Client: The site on this PhnB-like domain-containing protein is mostly methionines, prolines and aromatic rings, with few polar side chains. How does a nanobody get a specific grip on something so greasy?

Target: MVTISTYLLLDGTCKQAMQFYHACFGGELTLSAVKDTPMKAMFPPEMHDRIIHANLKAPGISLSASDWMLPSEQPVRGNTVCLYISGGTVEETETVFGKLSDGADITDPLTNQAFGVYGALNDQFGIRWMFHAENG

Starting nanobody: EVQLVESGGGLVQPGGSLRLSCAASGFTSRIYAAAWFRQAPGKEREFVAESISDGTTNYGASVVGRFTMSRDDSKNTVYLQMNSLRAEDTAVYYCAALFITKSGLVFFYWGQGTLVTVSS

Here is the predicted structure of the unmutated complex.
């Protein structure tokens, strides 16, 4: 049986982003940098801190990520995919929204709507998040 | 399945020459970087040489001037020409290859190793 999970492709900020998400969500974080592998010699020194794989595992959360390693192209991020945080209480949603808001572009302040609490933001690393909680 | 297949190892006299090959199979992306490492008994694995797709080559201090890498991108194959061989070059030689996908991900593979013995 196949599954769906999130894999983030970042451009030099993977370590910082995943440490930030670890502070927001808790759980267990693993990071593997170029400099800690035999492939270190194959890259210029400025790429040695880049992350080849990272994983954050917490209850209900599985995030993987890496830094973009292809030197001939720049990564392009669109604005039409969101990481969707739902299923928690309003209080839990407010807490996570507040933590992810640090350095963020809040596009939709977290507000009470007819169908529940809703908000959205682009975080300090450019990842888009949407939030929903049903009224209690 | 992706594999690195080494060939060309064997027994050679001091001062002799040997050419190692490393062919990548089962992978459609071209090699971004290839390297040779070696490991003598009781020693750590030592960097020998590398070839990067931008044309850069680098050599370990113990082999510079004696070993030369080359590549045949049409066959996804790299070569190590070893000249003026010495007893201290005796080791298992490992090919390593790095592939970078269009998604910016890296995959790194080791070969099984090929034994080079330099003795009279």
């Amino acid at each position: 049986m196949v599954t769906i999970s999130t894999y983030l492709l970042l451009d030099g900020t993977c370590k910082q982003a995943m440490q930030f998400y670890h502070a927001c969500f808790g759980g267990e974080l693993t990071l593997s940098a170029v400099k800690d592998t035999p492939m270190k010699a194959m890259f210029p020194p400025e790429m040695h801190d880049r992350i080849i794989h990272a994983n954050l595992k917490a209850p209900g959360i599985s995030l993987s990520a890496s830094d973009w390693m292809l030197p001939s192209e720049q990564p392009v991020r669109g604005n039409t995919v969101c990481l969707y945080i739902s299923g928690g209480t309003v209080e839990e949603t407010e807490t996570v929204f507040g933590k992810l808001s640090d350095g963020a572009d809040i596009t939709d302040p977290l507000t009470n709507q007819a169908f529940g609490v809703y908000g959205a933001l682009n975080d300090q690393f450019g990842i888009r998040w949407m939030f929903h909680a049903e009224n209690g | 399945e992706v594999q690195l297949v080494e060939s060309g190892g064997g027994l050679v006299q001091p001062g002799g020459s040997l050419r190692l090959s490393c062919a990548a199979s089962g992978f459609t992306s071209r090699i971004y970087a290839a390297a040779w490492f070696r490991q003598a008994p009781g020693k750590e694995r030592e960097f020998v040489a590398e070839s990067i797709s931008d044309g850069t080559t680098n050599y370990g201090a113990s082999v510079v001037g004696r070993f030369t890498m080359s590549r045949d991108d049409s066959k996804n194959t790299v070569y190590l020409q070893m000249n003026s061989l010495r007893a201290e070059d005796t080791a298992v030689y490992y090919c390593a290859a790095l592939f970078i996908t269009k998604s910016g991900l890296v995959f790194f593979y080791w070969g099984q190793g090929t034994l080079v013995t330099v003795s009279s």

Consultant: Such a surface generally calls for matching shape, plus hydrogen bonds to any exposed backbone. Every structure and outcome here is computed, with each change judged from a modelled interface rather than measured. Numbering runs sequentially along each chain, not by an antibody scheme.

Client: What does I52R+K102R, in CDR2 and CDR3, do to the starting nanobody?

Consultant: The predicted effect is positive, making this the current lead. Binder I52 lies against target M42, whereas arginine hydrogen-bonds to that residue's backbone. Binder 102 only grazes target W68, L70 and E73 either way. The new bond is a plausible cause, though the changes come together.

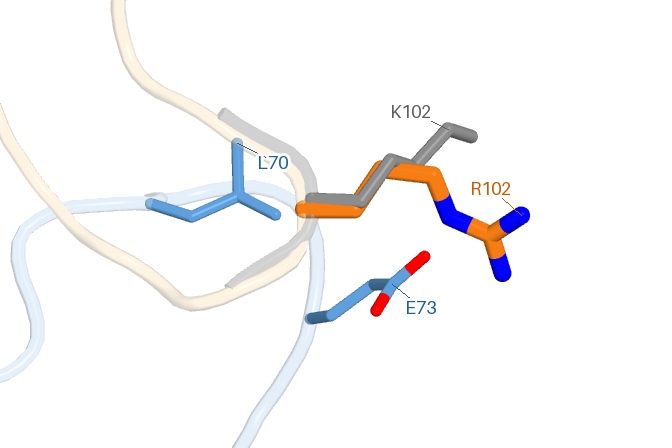
K102R near target L70 and E73, with the old side chain gray, the new one orange and target residues blue. Each close-up shows one of several predicted models, with close polar atoms joined by dashes; the text counts only contacts that most of the models share.

Client: How about Y32L in CDR1?

Consultant: Computed binding goes down sharply. Binder Y32 rests on target P71, and with leucine the model finds no reliable placement for the nanobody. Aromatic rings stack well against proline, which may be what leucine lacks.

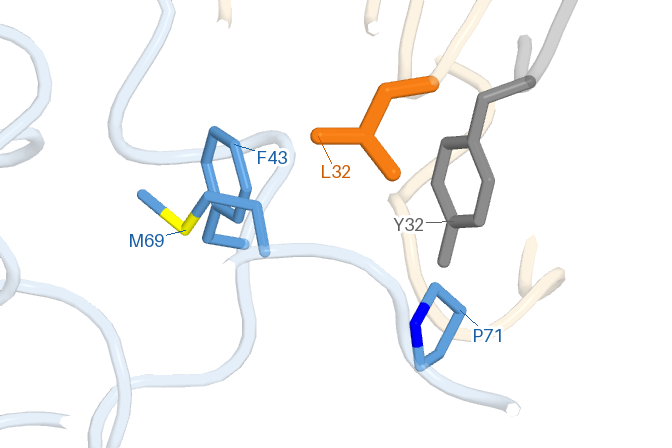
Y32L with target F43, M69 and P71.

Client: And I100F in CDR3?

Consultant: Predicted binding is about the same, so the lead keeps isoleucine. Phenylalanine preserves its contacts with target F43, M69 and L70 and also reaches P71. There seems to be room for a ring, but no reward.

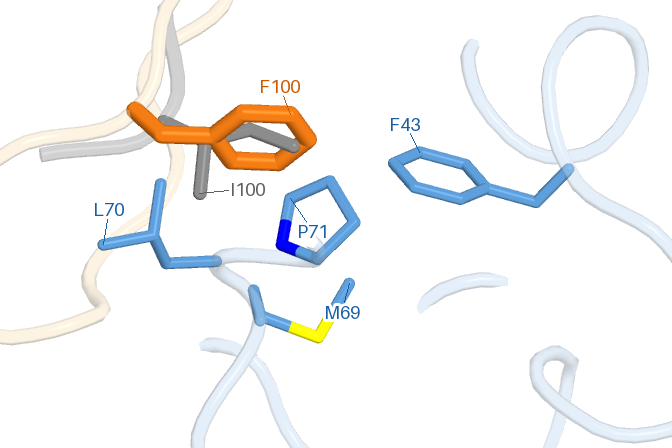
I100F among target F43, M69, L70 and P71.

Client: What about Y32K+L98Y?

Consultant: That design is predicted to bind worse. Lysine gives up tyrosine's contact with target P71 and merely brushes L70. In CDR3, Y98 touches target M42 and F43 as leucine does, but neighboring contacts shuffle. The lost ring or the added bulk could be responsible.

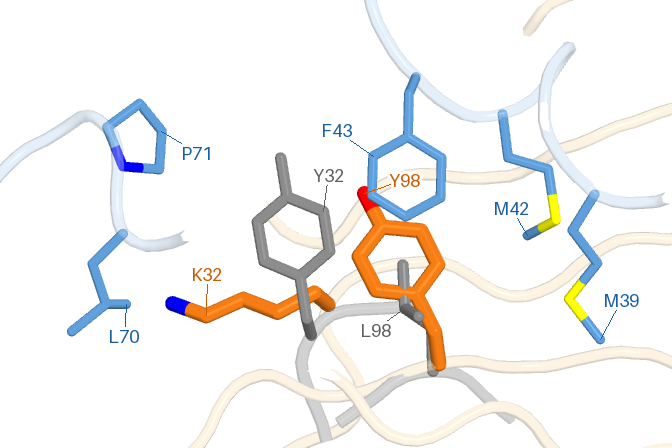
Y32K+L98Y with target M39, M42, F43, L70 and P71.

Client: Y32F+G104Y?

Consultant: The predicted effect is strongly negative, and no dependable pose emerges. In the lead, CDR3's G104 forms a backbone-to-backbone hydrogen bond with target M69, and a large side chain might disturb that close approach. I cannot separate this from removing the hydroxyl of binder Y32.

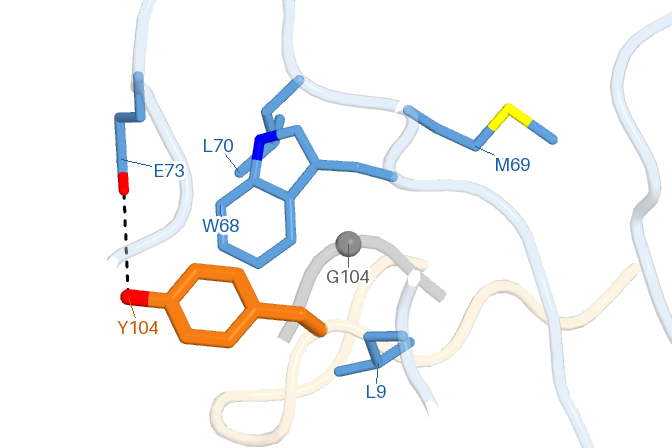
G104Y near target W68, M69 and L70.

Client: What happens with R102K+G104D?

Consultant: Computed binding falls steeply, again without a trustworthy pose. Lysine restores the starting residue at a position that hardly meets the target, so I suspect the aspartate, which puts a side chain and a charge where glycine meets target M69.

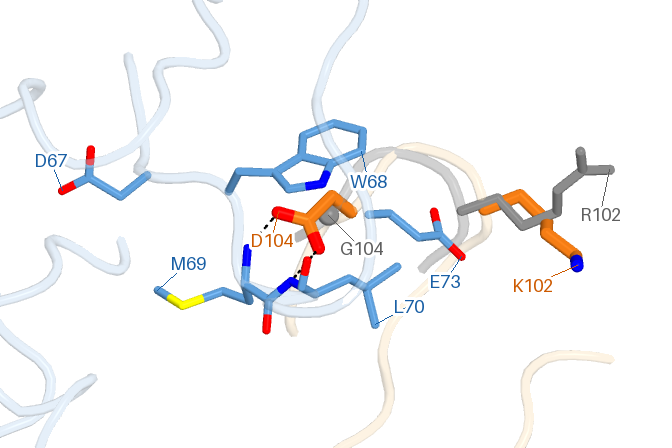
R102K+G104D near target D67, W68, M69, L70 and E73.

Client: And R30G+F108M, in CDR1 and CDR3?

Consultant: This pair is predicted to improve binding, and it joins the lead. Binder R30 only skims target S72, and glycine makes no lasting contact. M108 keeps phenylalanine's contacts with target M39 and M42 and adds P38, while binder Y32 and R52 now meet target F43. Flexible methionine may fit this helical patch more closely, though neither change is seen alone.

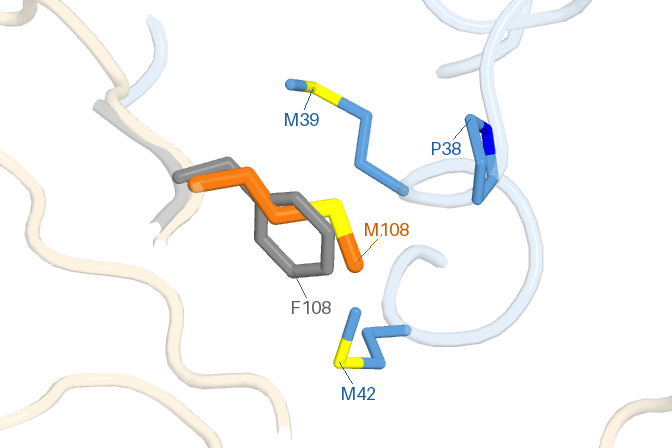
F108M against target P38, M39 and M42.

Client: How does R52P+G104A fare?

Consultant: It is predicted to bind far worse. Proline loses arginine's hydrogen bond to target M42 and its contact with F43. Alanine retains the backbone bond to target M69 and adds contacts with W68 and L70. The visible loss is at binder 52, but that does not clear the alanine.

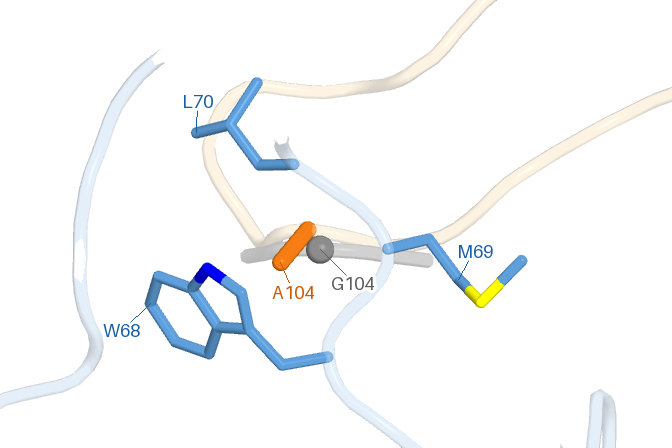
G104A beside target W68, M69 and L70.

Client: What about A33G+L98V?

Consultant: Computed binding holds roughly level, and the lead stands. Binder 33, in CDR1, nearly loses touch with target M42, while V98 keeps M42 and F43 but lets go of M39. Binder E50 and R52 gain contacts around target A41, M42 and P44, perhaps compensating.

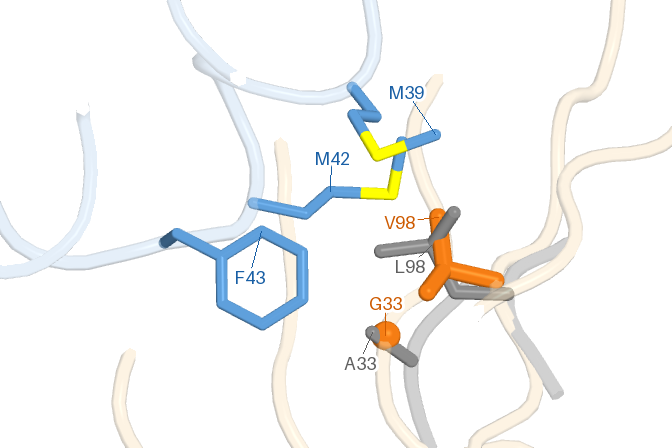
A33G+L98V with target M39, M42 and F43.

Client: And R52Y?

Consultant: The predicted effect is negative, by a wide margin. Tyrosine still hydrogen-bonds to the target's M42 backbone, but loses arginine's contact with F43, and binder A33 and M108 come away from M42. So the bond alone seems insufficient. Arginine's slender, flexible chain may supply it while letting its neighbors settle.

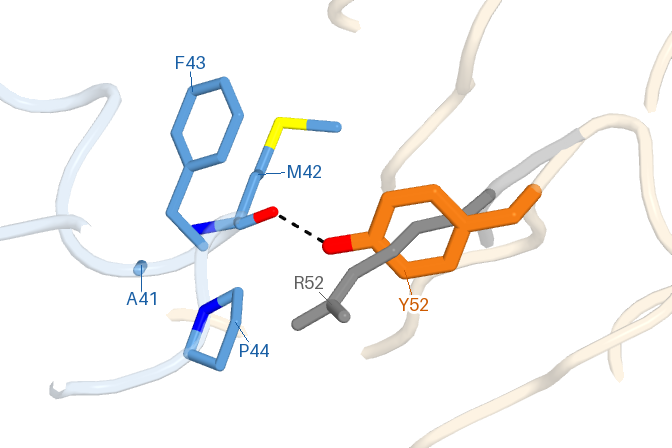
R52Y near target A41, M42, F43 and P44.

Client: Y32N+L98Q?

Consultant: These are predicted to impair binding severely. Asparagine abandons tyrosine's contacts with target F43 and P71. Glutamine keeps F43 but loses M39 and M42, and binder A33 and E50 also slip off target M42. Polar amides probably suit this oily surface poorly, though their shares of the loss are unknown.

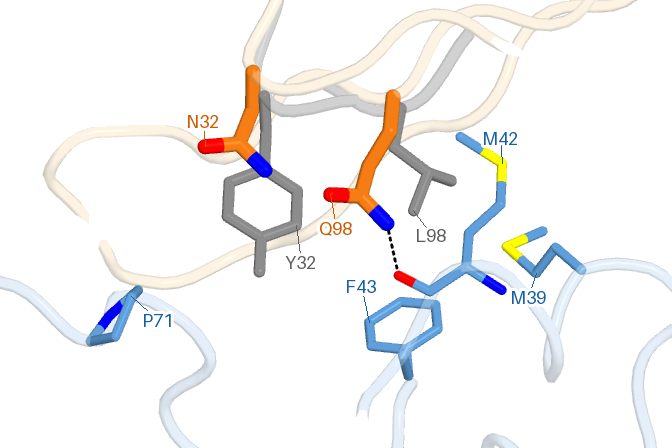
Y32N+L98Q with target M39, M42, F43 and P71.

Client: What does E50M in CDR2 do?

Consultant: Computed binding goes up, so it is carried forward. Both side chains lie against target M42, while binder R52 shifts from target F43 to P44. The likely gain is chemical: burying a carboxylate against methionine costs it its water, whereas a nonpolar chain of similar length avoids that penalty.

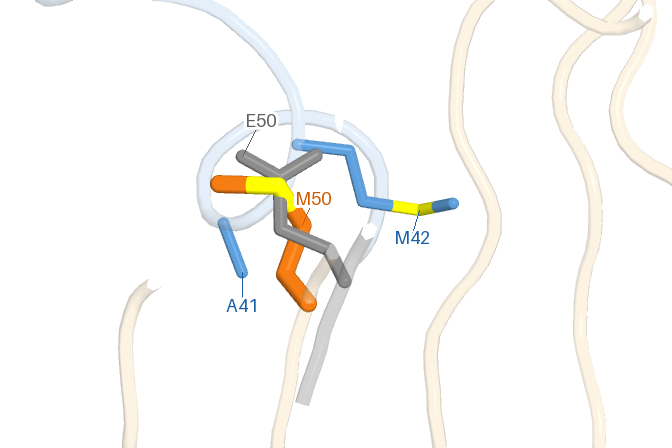
E50M beside target A41 and M42.

Client: And T101S in CDR3?

Consultant: The predicted effect is neutral, and threonine stays. Either residue scarcely reaches target L70, so the missing methyl group probably has little to do.

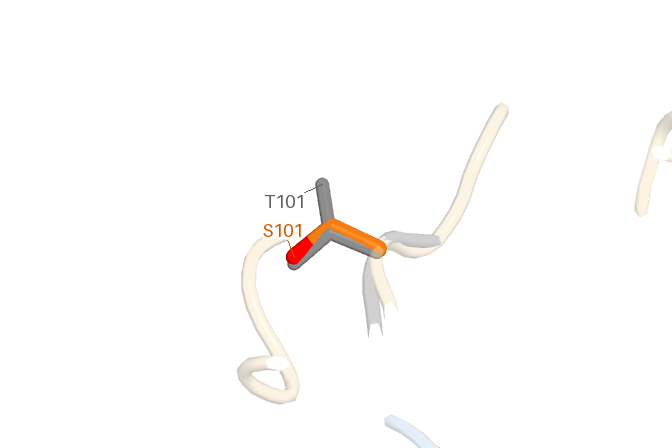
T101S, with no target residue close enough to be drawn.

Client: How about G104A+V106I?

Consultant: It is predicted to bind much worse. Isoleucine, in CDR3, touches the target's M39, F43, I52 and M69 just as valine does. Alanine again keeps the bond to target M69 and adds W68 and L70. The contacts do not explain the drop; crowding or a strained loop is only a guess.

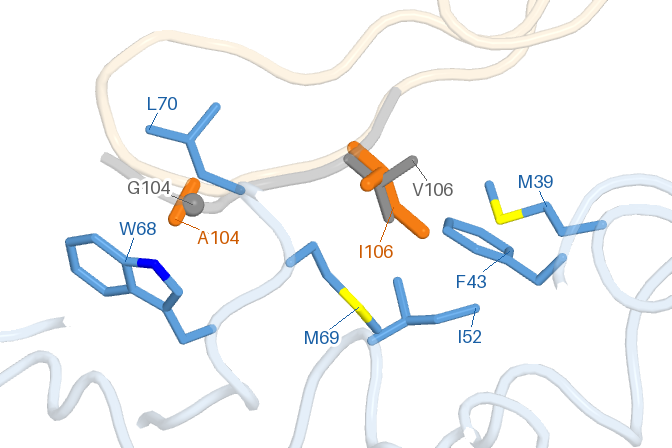
G104A+V106I with target M39, F43, I52, W68, M69 and L70.

Client: R52P+G104F?

Consultant: Computed binding drops heavily, with no credible pose. Both replaced residues hydrogen-bond to the target's backbone in the lead, at M42 and M69 respectively. Proline cannot donate such a bond, and phenylalanine may be too bulky for glycine's place.

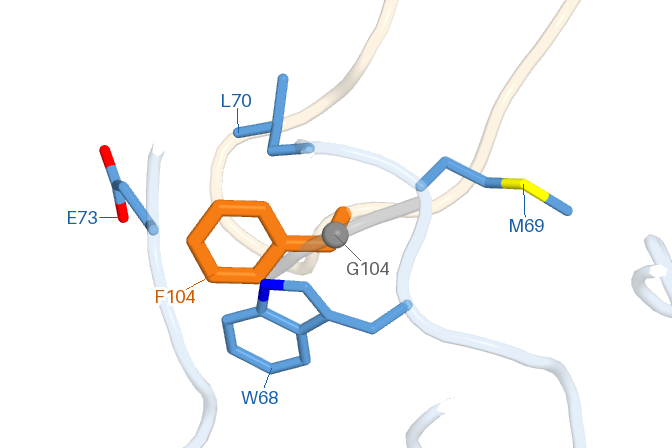
G104F near target W68, M69, L70 and E73.

Client: Which design is best overall?

Consultant: The one carrying R30G+E50M+I52R+K102R+F108M. It is predicted to bind far better than the start, with a confidently modelled interface.

Its sequence: EVQLVESGGGLVQPGGSLRLSCAASGFTSGIYAAAWFRQAPGKEREFVAMSRSDGTTNYGASVVGRFTMSRDDSKNTVYLQMNSLRAEDTAVYYCAALFITRSGLVFMYWGQGTLVTVSS

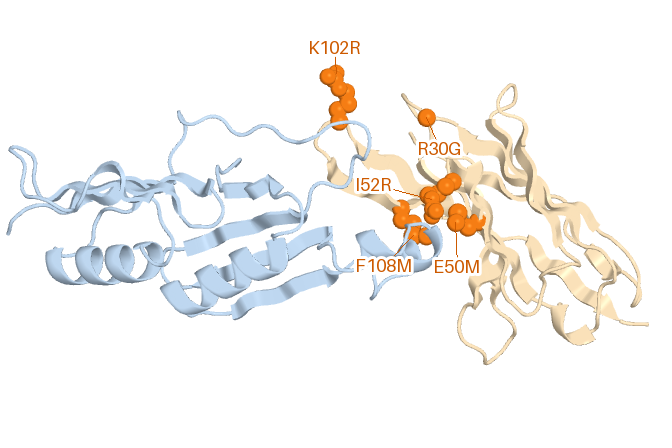
The whole final complex, with the target pale blue, the binder pale orange and side chains that differ from the start as orange spheres.

Client: So what does this target want from a binder?

Consultant: The predictions favor nonpolar cover for target P38, M39, M42 and F43. On the binder, that means methionine at 50, leucine at 98, valine at 106 and probably methionine at 108, with framework F37, F47 and W110 covering target P38 and A41. They favor tyrosine at binder 32 against target F43 and P71, and isoleucine or phenylalanine at 100. Backbone hydrogen bonds complete the modelled grip, from binder R52 to target M42 and from binder G104 to target M69.

They argue against leucine or the small amide at binder 32, a carboxylate at 50, and tyrosine or probably proline at 52, although asparagine at 32 never appears alone. Glycine at 104 looks worth keeping: every design replacing it is predicted to bind far worse, though each also carries another change.